Editing a nanobody against a 2'-5' RNA ligase superfamily protein

The starting design is a nanobody of 116 residues, modelled against a 2'-5' RNA ligase superfamily protein from Alphaproteobacteria. Residues are numbered sequentially along each chain shown, not by an antibody scheme. All structures and binding effects described here are computed, and none has been measured.

Target sequence: MIDADPLILTLAFDEPTFARFDGERRRHFPEALNRIPAHATLFHHLPGDRERGVIEAITALARTVPPPEVAVTGLRFTGRGVAYALDSDALARFRARLAQEFAAHLTAQDRQGWRPHVTVQNKVSPDTARALHADLSAGFAPFRFTAPGTLLWRYRGGPWDAVARLPFGENT

Starting nanobody: QVQLQESGGGLVQPGGSLRLSCAASGDVSSIYTVGWYRQSPGKQRELVATITYNGYTKHVYSVKGRFTISRENAKNAWYLQMNSLKPEDTGVYYCHAVTYLLYESWGQGTQVTVSS

The two are predicted to dock like this:
Amino acid sequence: MIDADPLILTLAFDEPTFARFDGERRRHFPEALNRIPAHATLFHHLPGDRERGVIEAITALARTVPPPEVAVTGLRFTGRGVAYALDSDALARFRARLAQEFAAHLTAQDRQGWRPHVTVQNKVSPDTARALHADLSAGFAPFRFTAPGTLLWRYRGGPWDAVARLPFGENT
Amino acid sequence: QVQLQESGGGLVQPGGSLRLSCAASGDVSSIYTVGWYRQSPGKQRELVATITYNGYTKHVYSVKGRFTISRENAKNAWYLQMNSLKPEDTGVYYCHAVTYLLYESWGQGTQVTVSS
Repeated sequence: MIDADPLILTLAFDEPTFARFDGERRRHFPEALNRIPAHATLFHHLPGDRERGVIEAITALARTVPPPEVAVTGLRFTGRGVAYALDSDALARFRARLAQEFAAHLTAQDRQGWRPHVTVQNKVSPDTARALHADLSAGFAPFRFTAPGTLLWRYRGGPWDAVARLPFGENT
Repeated sequence: QVQLQESGGGLVQPGGSLRLSCAASGDVSSIYTVGWYRQSPGKQRELVATITYNGYTKHVYSVKGRFTISRENAKNAWYLQMNSLKPEDTGVYYCHAVTYLLYESWGQGTQVTVSS
């Protein structure tokens, strides 16, 4: 039986950066609604019935790309939540090359301009989100991390199922 | 950097019960999902049940209603309660952990034998 549930591709963080983002997510995301760890999505909906091909395509490209440096540049108010904004030209180029590879399968959401972010709060009142945005922004200093790879998941309607860790290559 | 040790296997009659334990050490705060897998002789390792860091569980159809996965956060331990055991449940049971960065760790396995 072919599992057709969609695949999700996210950025892997280094361990200290993950601990920071997920710690804030556990603190600020409503506990009853927080089903997945902190993440930064590259593709929301890749074809689940093509899992082997998806893994092969990502693996082949990722091994040619050194781990990109990623800047965490500030906070974004999202209406009912708060996210950190990410910026990396190298990561954007990697994502764009994959988008070309997957073009026949992308949803409208994944074809649009890509604005990478890490949500630490959602599904709260706008006033609660504005308060957190102000608090986090007041104390925020920009920082950078090196992304070791990407992570592939399967969407199930709740917690995501882990599928594959897909590391970036070494600098050649 | 997560180490897993299983215990609780043994010989049991059909219809009997066993409780398997999995103790984790190392970077246990990084664990996203723990699962129990089993391997019968001559067959591939198969999933039995999983539990996420926030308590969401899944069980495969063949064990649903008979097996229950659970965890004890204070002890960094996970359990598989196996009731109404059948000879088909015989095999080596492995604890498996996946971190939120998708690193995997396996225990060494514990033998479960259901004799007819």

The nanobody lies across a strand-and-loop segment of the target, from L151 to R165, and reaches a neighboring helix and loop. In CDR1, Y32 rests against target P37 and W153 and hydrogen-bonds to the backbone of target W160. In CDR2, T52 and Y56 flank target P159, while K58 forms a salt bridge with target D161. In CDR3, Y100 covers target F18 and P37, L102 lies across the target's strands, and Y103 meets target R165. Each design below is compared with the template, meaning the best design so far, which at first is the starting nanobody.

The first design carries Y32A and is predicted to bind far more weakly. Alanine keeps only a methyl group where tyrosine offers a ring to target P37 and W153 and a hydrogen bond to target W160. The model no longer places the nanobody with confidence, which suggests that this side chain helps anchor the whole complex.

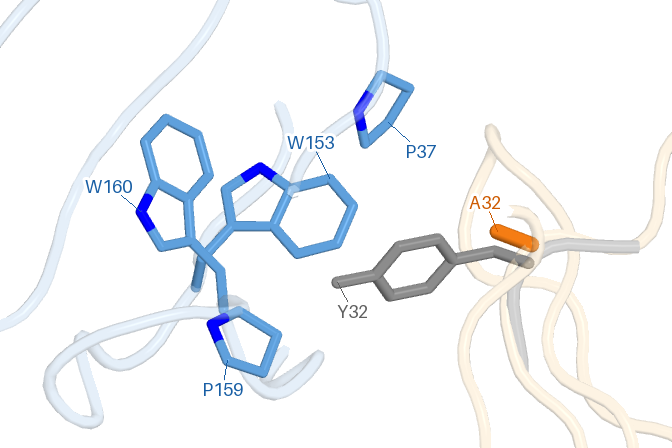
Y32A beside target P37, W153, P159 and W160, with the old side chain in gray, the new one in orange and the target's residues in blue. These views use one predicted model apiece and draw its polar contacts as dashes; a bond that most other predictions lack is treated as absent in the text.

With K58G+Y100S, predicted affinity is about the same. Glycine gives up the salt bridge to target D161, but it also removes a positive charge near target R156, so the effects may offset. Serine still touches target F18 and P37, and the nanobody gains contacts from Y56 to target R35 and from L101 to target F18. The template is kept.

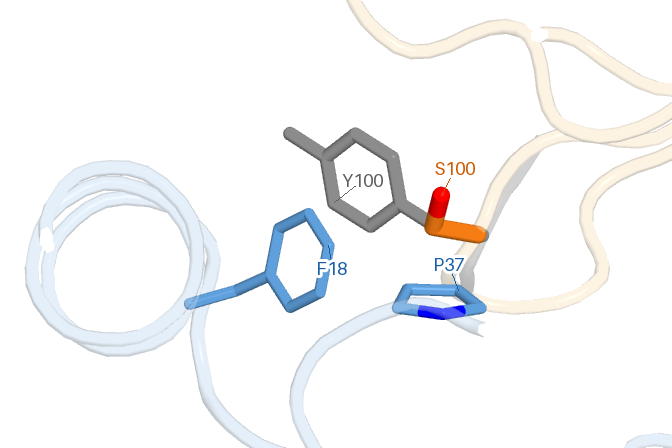
Y100S with target F18 and P37.

Y32V+Y100I ranks far lower. Both edits replace a tyrosine that lies on target P37 with a shorter, branched side chain, and no reliable binding arrangement emerges. The change at 32 could be enough, given the alanine result, so this design says little about isoleucine at 100.

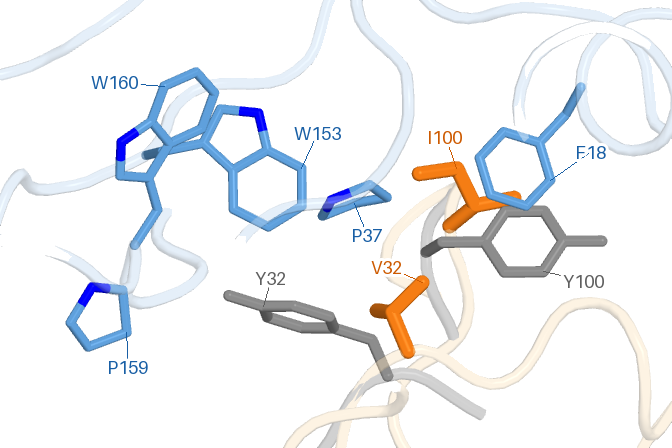
Y32V+Y100I with target F18, P37, W153 and W160.

For N54E+L101Y, computed binding goes down. In CDR2, N54 hydrogen-bonds to the backbone of target N34, whereas glutamate leans against target R35 instead. In CDR3, L101 only grazes the target, whereas tyrosine presses on target E15 and F18. The nanobody also shifts position, perhaps to accommodate the larger ring, but the two edits cannot be judged separately.

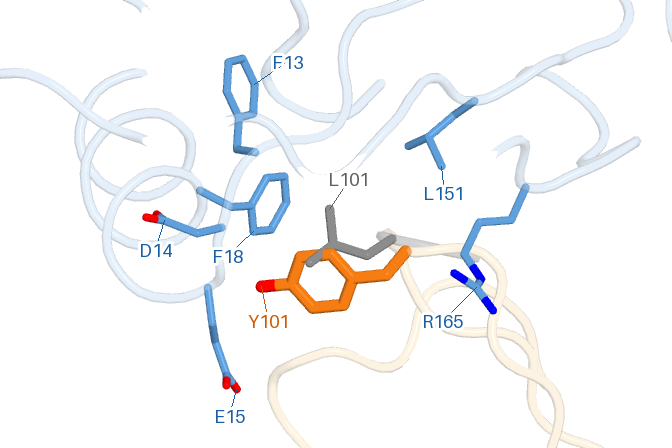
L101Y among target F13, E15, F18, L151 and R165.

K58R leaves the ranking essentially unchanged. Arginine preserves both the salt bridge to target D161 and the like-charge approach to target R156. One positive side chain appears to stand in for the other, and the template keeps its lysine.

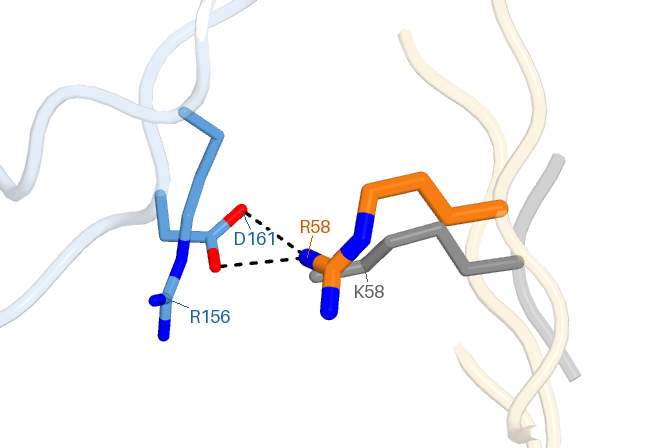
K58R with target R156 and D161.

The pair Y32R+Y103F is computed to be strongly unfavorable. Arginine puts a flexible, charged chain where a ring lay against the largely nonpolar target P37 and W153. Phenylalanine lacks the hydroxyl that lets Y103 hydrogen-bond to target R165. The docking becomes uncertain, as in the earlier designs lacking Y32, so the share due to phenylalanine is unknown.

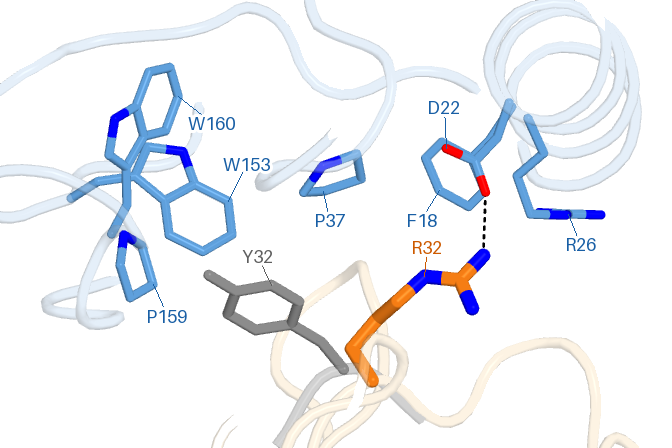
Y32R with target P37, W153, P159 and W160.

Y103D is predicted to bind more weakly. Tyrosine both lies against target R165 and hydrogen-bonds to it, and aspartate replaces these contacts with a salt bridge. Elsewhere, the nanobody's Y53 gains a hydrogen bond to the backbone of target I36. A charge pair must pay for the water it displaces, and here it seems to be worth less than the packing it replaces.

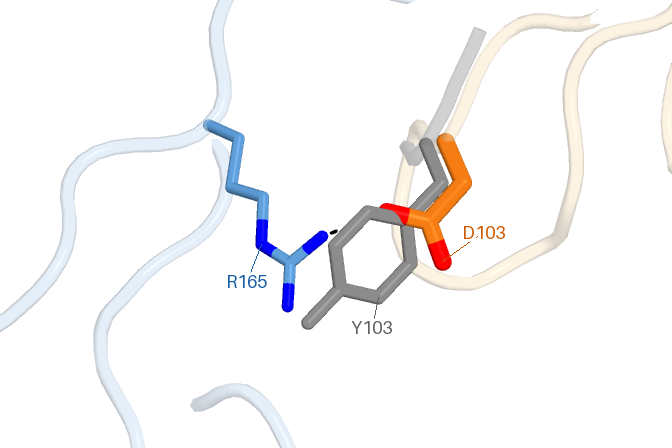
Y103D beside target R165.

With Y32G, predicted affinity is far lower. Glycine leaves no side chain to meet target P37, W153 or W160, and it may also loosen CDR1. As with alanine, this single edit is enough to leave the model without a convincing complex.

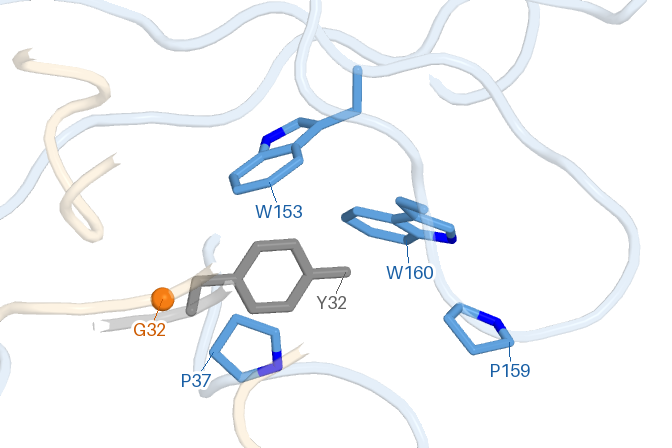
Y32G with target P37, W153, P159 and W160.

The design with L101V ranks far lower. Leucine only brushes target F13, E15, L151 and R165, yet with valine the nanobody's placement becomes unreliable. Such light contacts do not explain the size of the effect. Valine branches next to the backbone and might alter the shape of CDR3, including the neighboring L102.

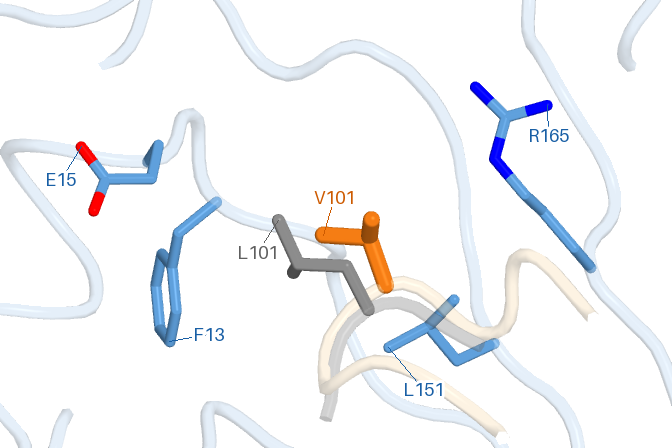
L101V with target F13, E15, L151 and R165.

V98F is predicted to bind more tightly. Valine in CDR3 scarcely reaches target A162, while phenylalanine settles against both A162 and V163 on that strand. The ring probably fills space that valine leaves open. In addition, the nanobody's Y100 gains a hydrogen bond to target R26, its L101 meets target F18, and its D27 no longer sits close to the similarly charged target E15. This design becomes the template.

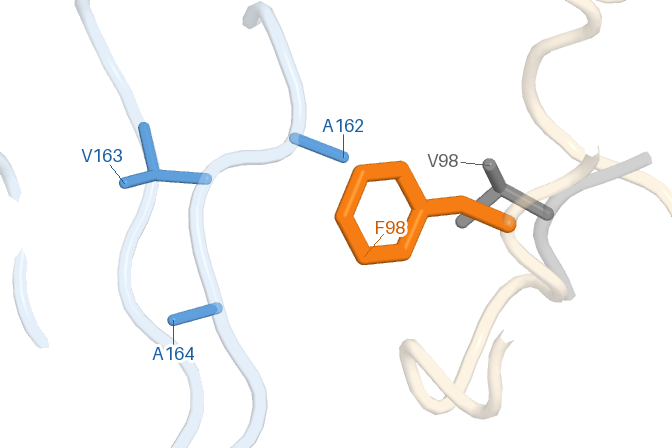
V98F beside target A162, V163 and A164.

Adding N54I+K58R makes computed binding go up. In the template, N54 now makes only glancing contact with target R35 and P159. Isoleucine fits against both, and its hydrocarbon suits a proline ring and the nonpolar stem of an arginine. R58 keeps the salt bridge to target D161 and now also lies against target R156, despite their like charges. K58R alone made little difference earlier, which hints at a role for isoleucine, but that test used a different template. Both edits are carried forward.

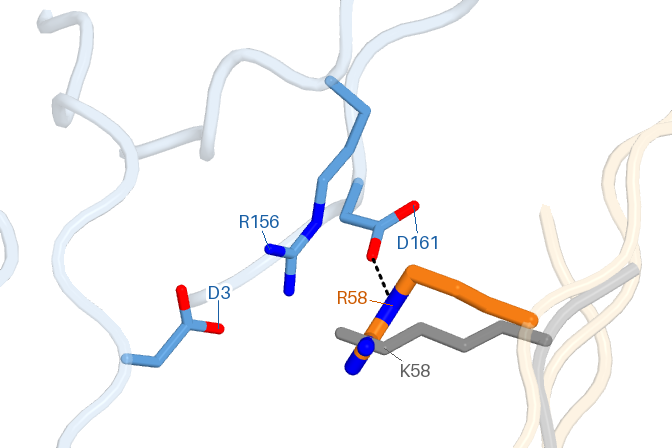
K58R with target D3, R156 and D161.

Y100M+Y103I ranks higher. Methionine takes over the tyrosine's contacts with target F18 and P37, and its flexible chain may mold well to these rings. Isoleucine gives up the hydrogen bond to target R165 but still lies along that residue, while the nanobody's F98 loses its contact with target V163. No new contact accounts for the gain, and neither edit can be credited alone. The template now includes both.

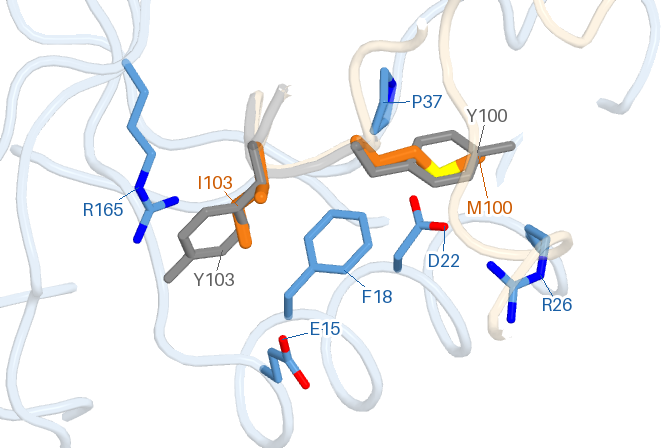
Y100M+Y103I with target F18, P37 and R165.

F98I is computed to be unfavorable. Isoleucine still touches target A162, as phenylalanine does, but the nanobody's L102 loses its contact with target R165. Phenylalanine has now outranked both valine and isoleucine here, suggesting that the broad ring helps seat CDR3 in a way that smaller, branched side chains do not.

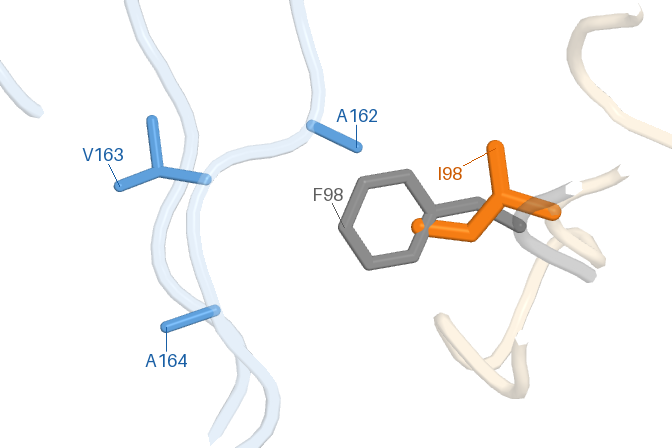
F98I beside target A162, V163 and A164.

After T52S, predicted affinity stays about level. Serine lacks threonine's methyl group and retains only a faint contact with target P159. That contact apparently contributes little, perhaps because I54 and Y56 of the nanobody also cover the proline. The template retains threonine.

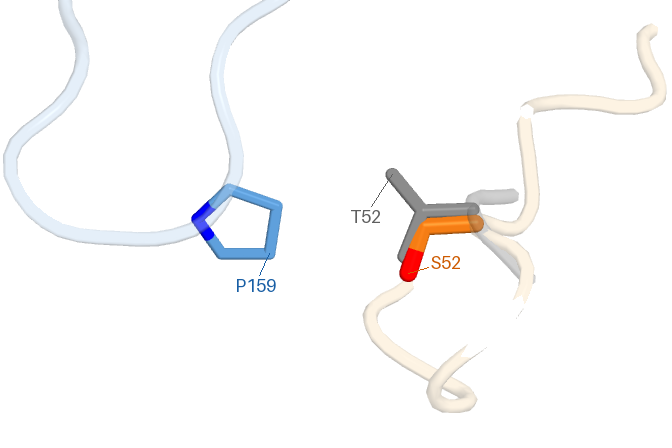
T52S next to target P159.

I54H ranks about the same as the template. Histidine keeps isoleucine's contacts with target R35 and P159 and adds a hydrogen bond to the R35 backbone. Nearby, the nanobody's R58 comes to lie against target R156, while its T52 loses contact with target P159. The extra hydrogen bond brings no clear net benefit, and isoleucine stays.

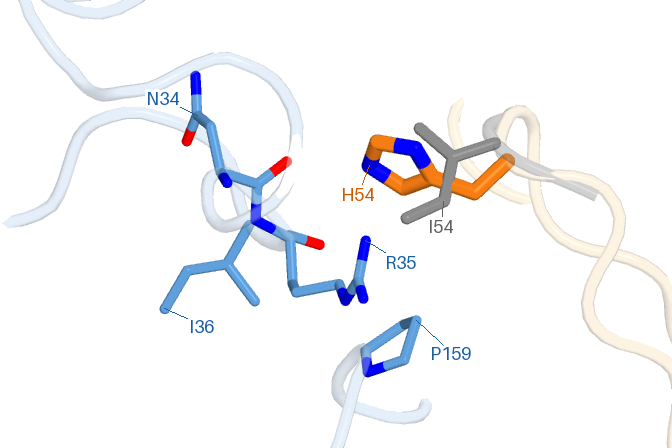
I54H with target N34, R35, I36 and P159.

Y32I+Y53F is predicted to bind far more weakly. In this template Y32 touches target P37, W153, W160 and A162, whereas Y53 merely skims the target loop from R35 to P37. The edited nanobody cannot be docked with confidence. Position 32 is the likelier cause, which would mean that a hydrophobic side chain is not sufficient there, although Y53F is not tested alone.

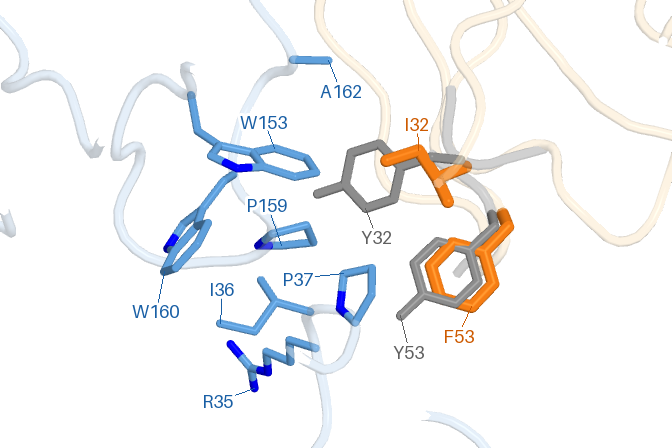
Y32I+Y53F laid onto the template's pose, with target R35, I36, P37, W153 and W160.

With I103V, computed binding hardly moves. Valine is one carbon smaller than isoleucine but still rests on target R165, so a modest nonpolar side chain seems adequate. The template is unchanged.

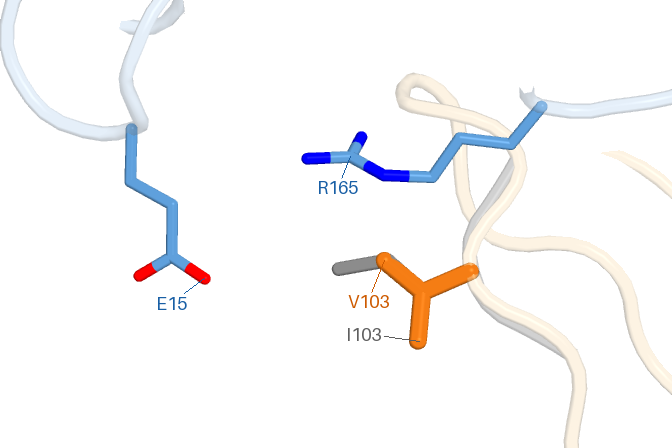
I103V with target E15 and R165.

T52L+Y53N also ranks about level with the template. Leucine keeps the contact with target P159, and asparagine makes no consistent contact where tyrosine had only a light one. The nanobody's I54 loses its contact with target P159, and its Y56 loses a hydrogen bond to target R35. In exchange, R58 meets target R156 and F98 meets target V163. These changes appear to balance, and the edits are not kept.

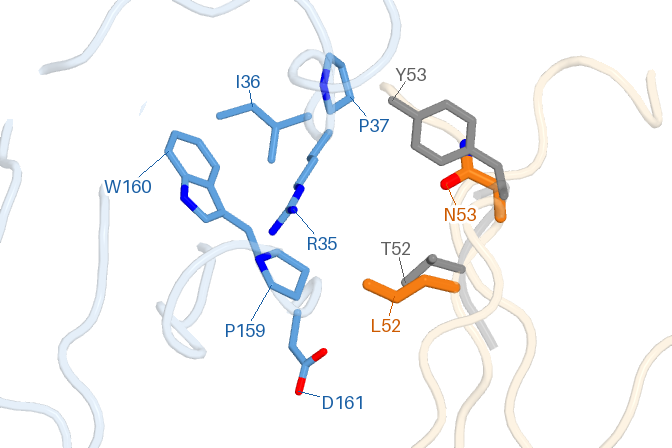
T52L+Y53N with target R35, I36, P37 and P159.

The best design overall is therefore N54I+K58R+V98F+Y100M+Y103I. It ranks far higher than the starting nanobody, and its interface is predicted with confidence.

Final nanobody: QVQLQESGGGLVQPGGSLRLSCAASGDVSSIYTVGWYRQSPGKQRELVATITYIGYTRHVYSVKGRFTISRENAKNAWYLQMNSLKPEDTGVYYCHAFTMLLIESWGQGTQVTVSS

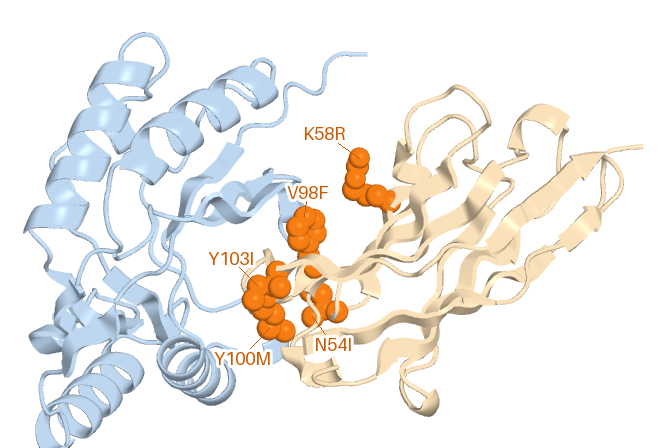
The whole final complex, with the target in pale blue, the nanobody in pale orange and the side chains that differ from the start as orange spheres.

For this target, the predictions favor keeping tyrosine at nanobody position 32, against target P37 and W153 and hydrogen-bonded to the target W160 backbone. They also favor a largely nonpolar CDR3, with phenylalanine at 98 over target A162 and leucine at 101 beside target E15 and F18. The nanobody's L102 spans target L151, W153, A162, A164 and R165, though no edit tests its importance. Methionine at 100, on target F18 and P37, is favored together with isoleucine at 103, on target R165, where valine serves about as well.

CDR2 appears more tolerant. Isoleucine or histidine at 54 suits target R35 and P159, position 52 accepts several side chains, and arginine at 58 pairs with target D161, although a salt bridge there may be dispensable. The predictions argue against replacing Y32, against valine at 101, against smaller branched residues at 98, and against trading the packing at 103 for an aspartate's charge.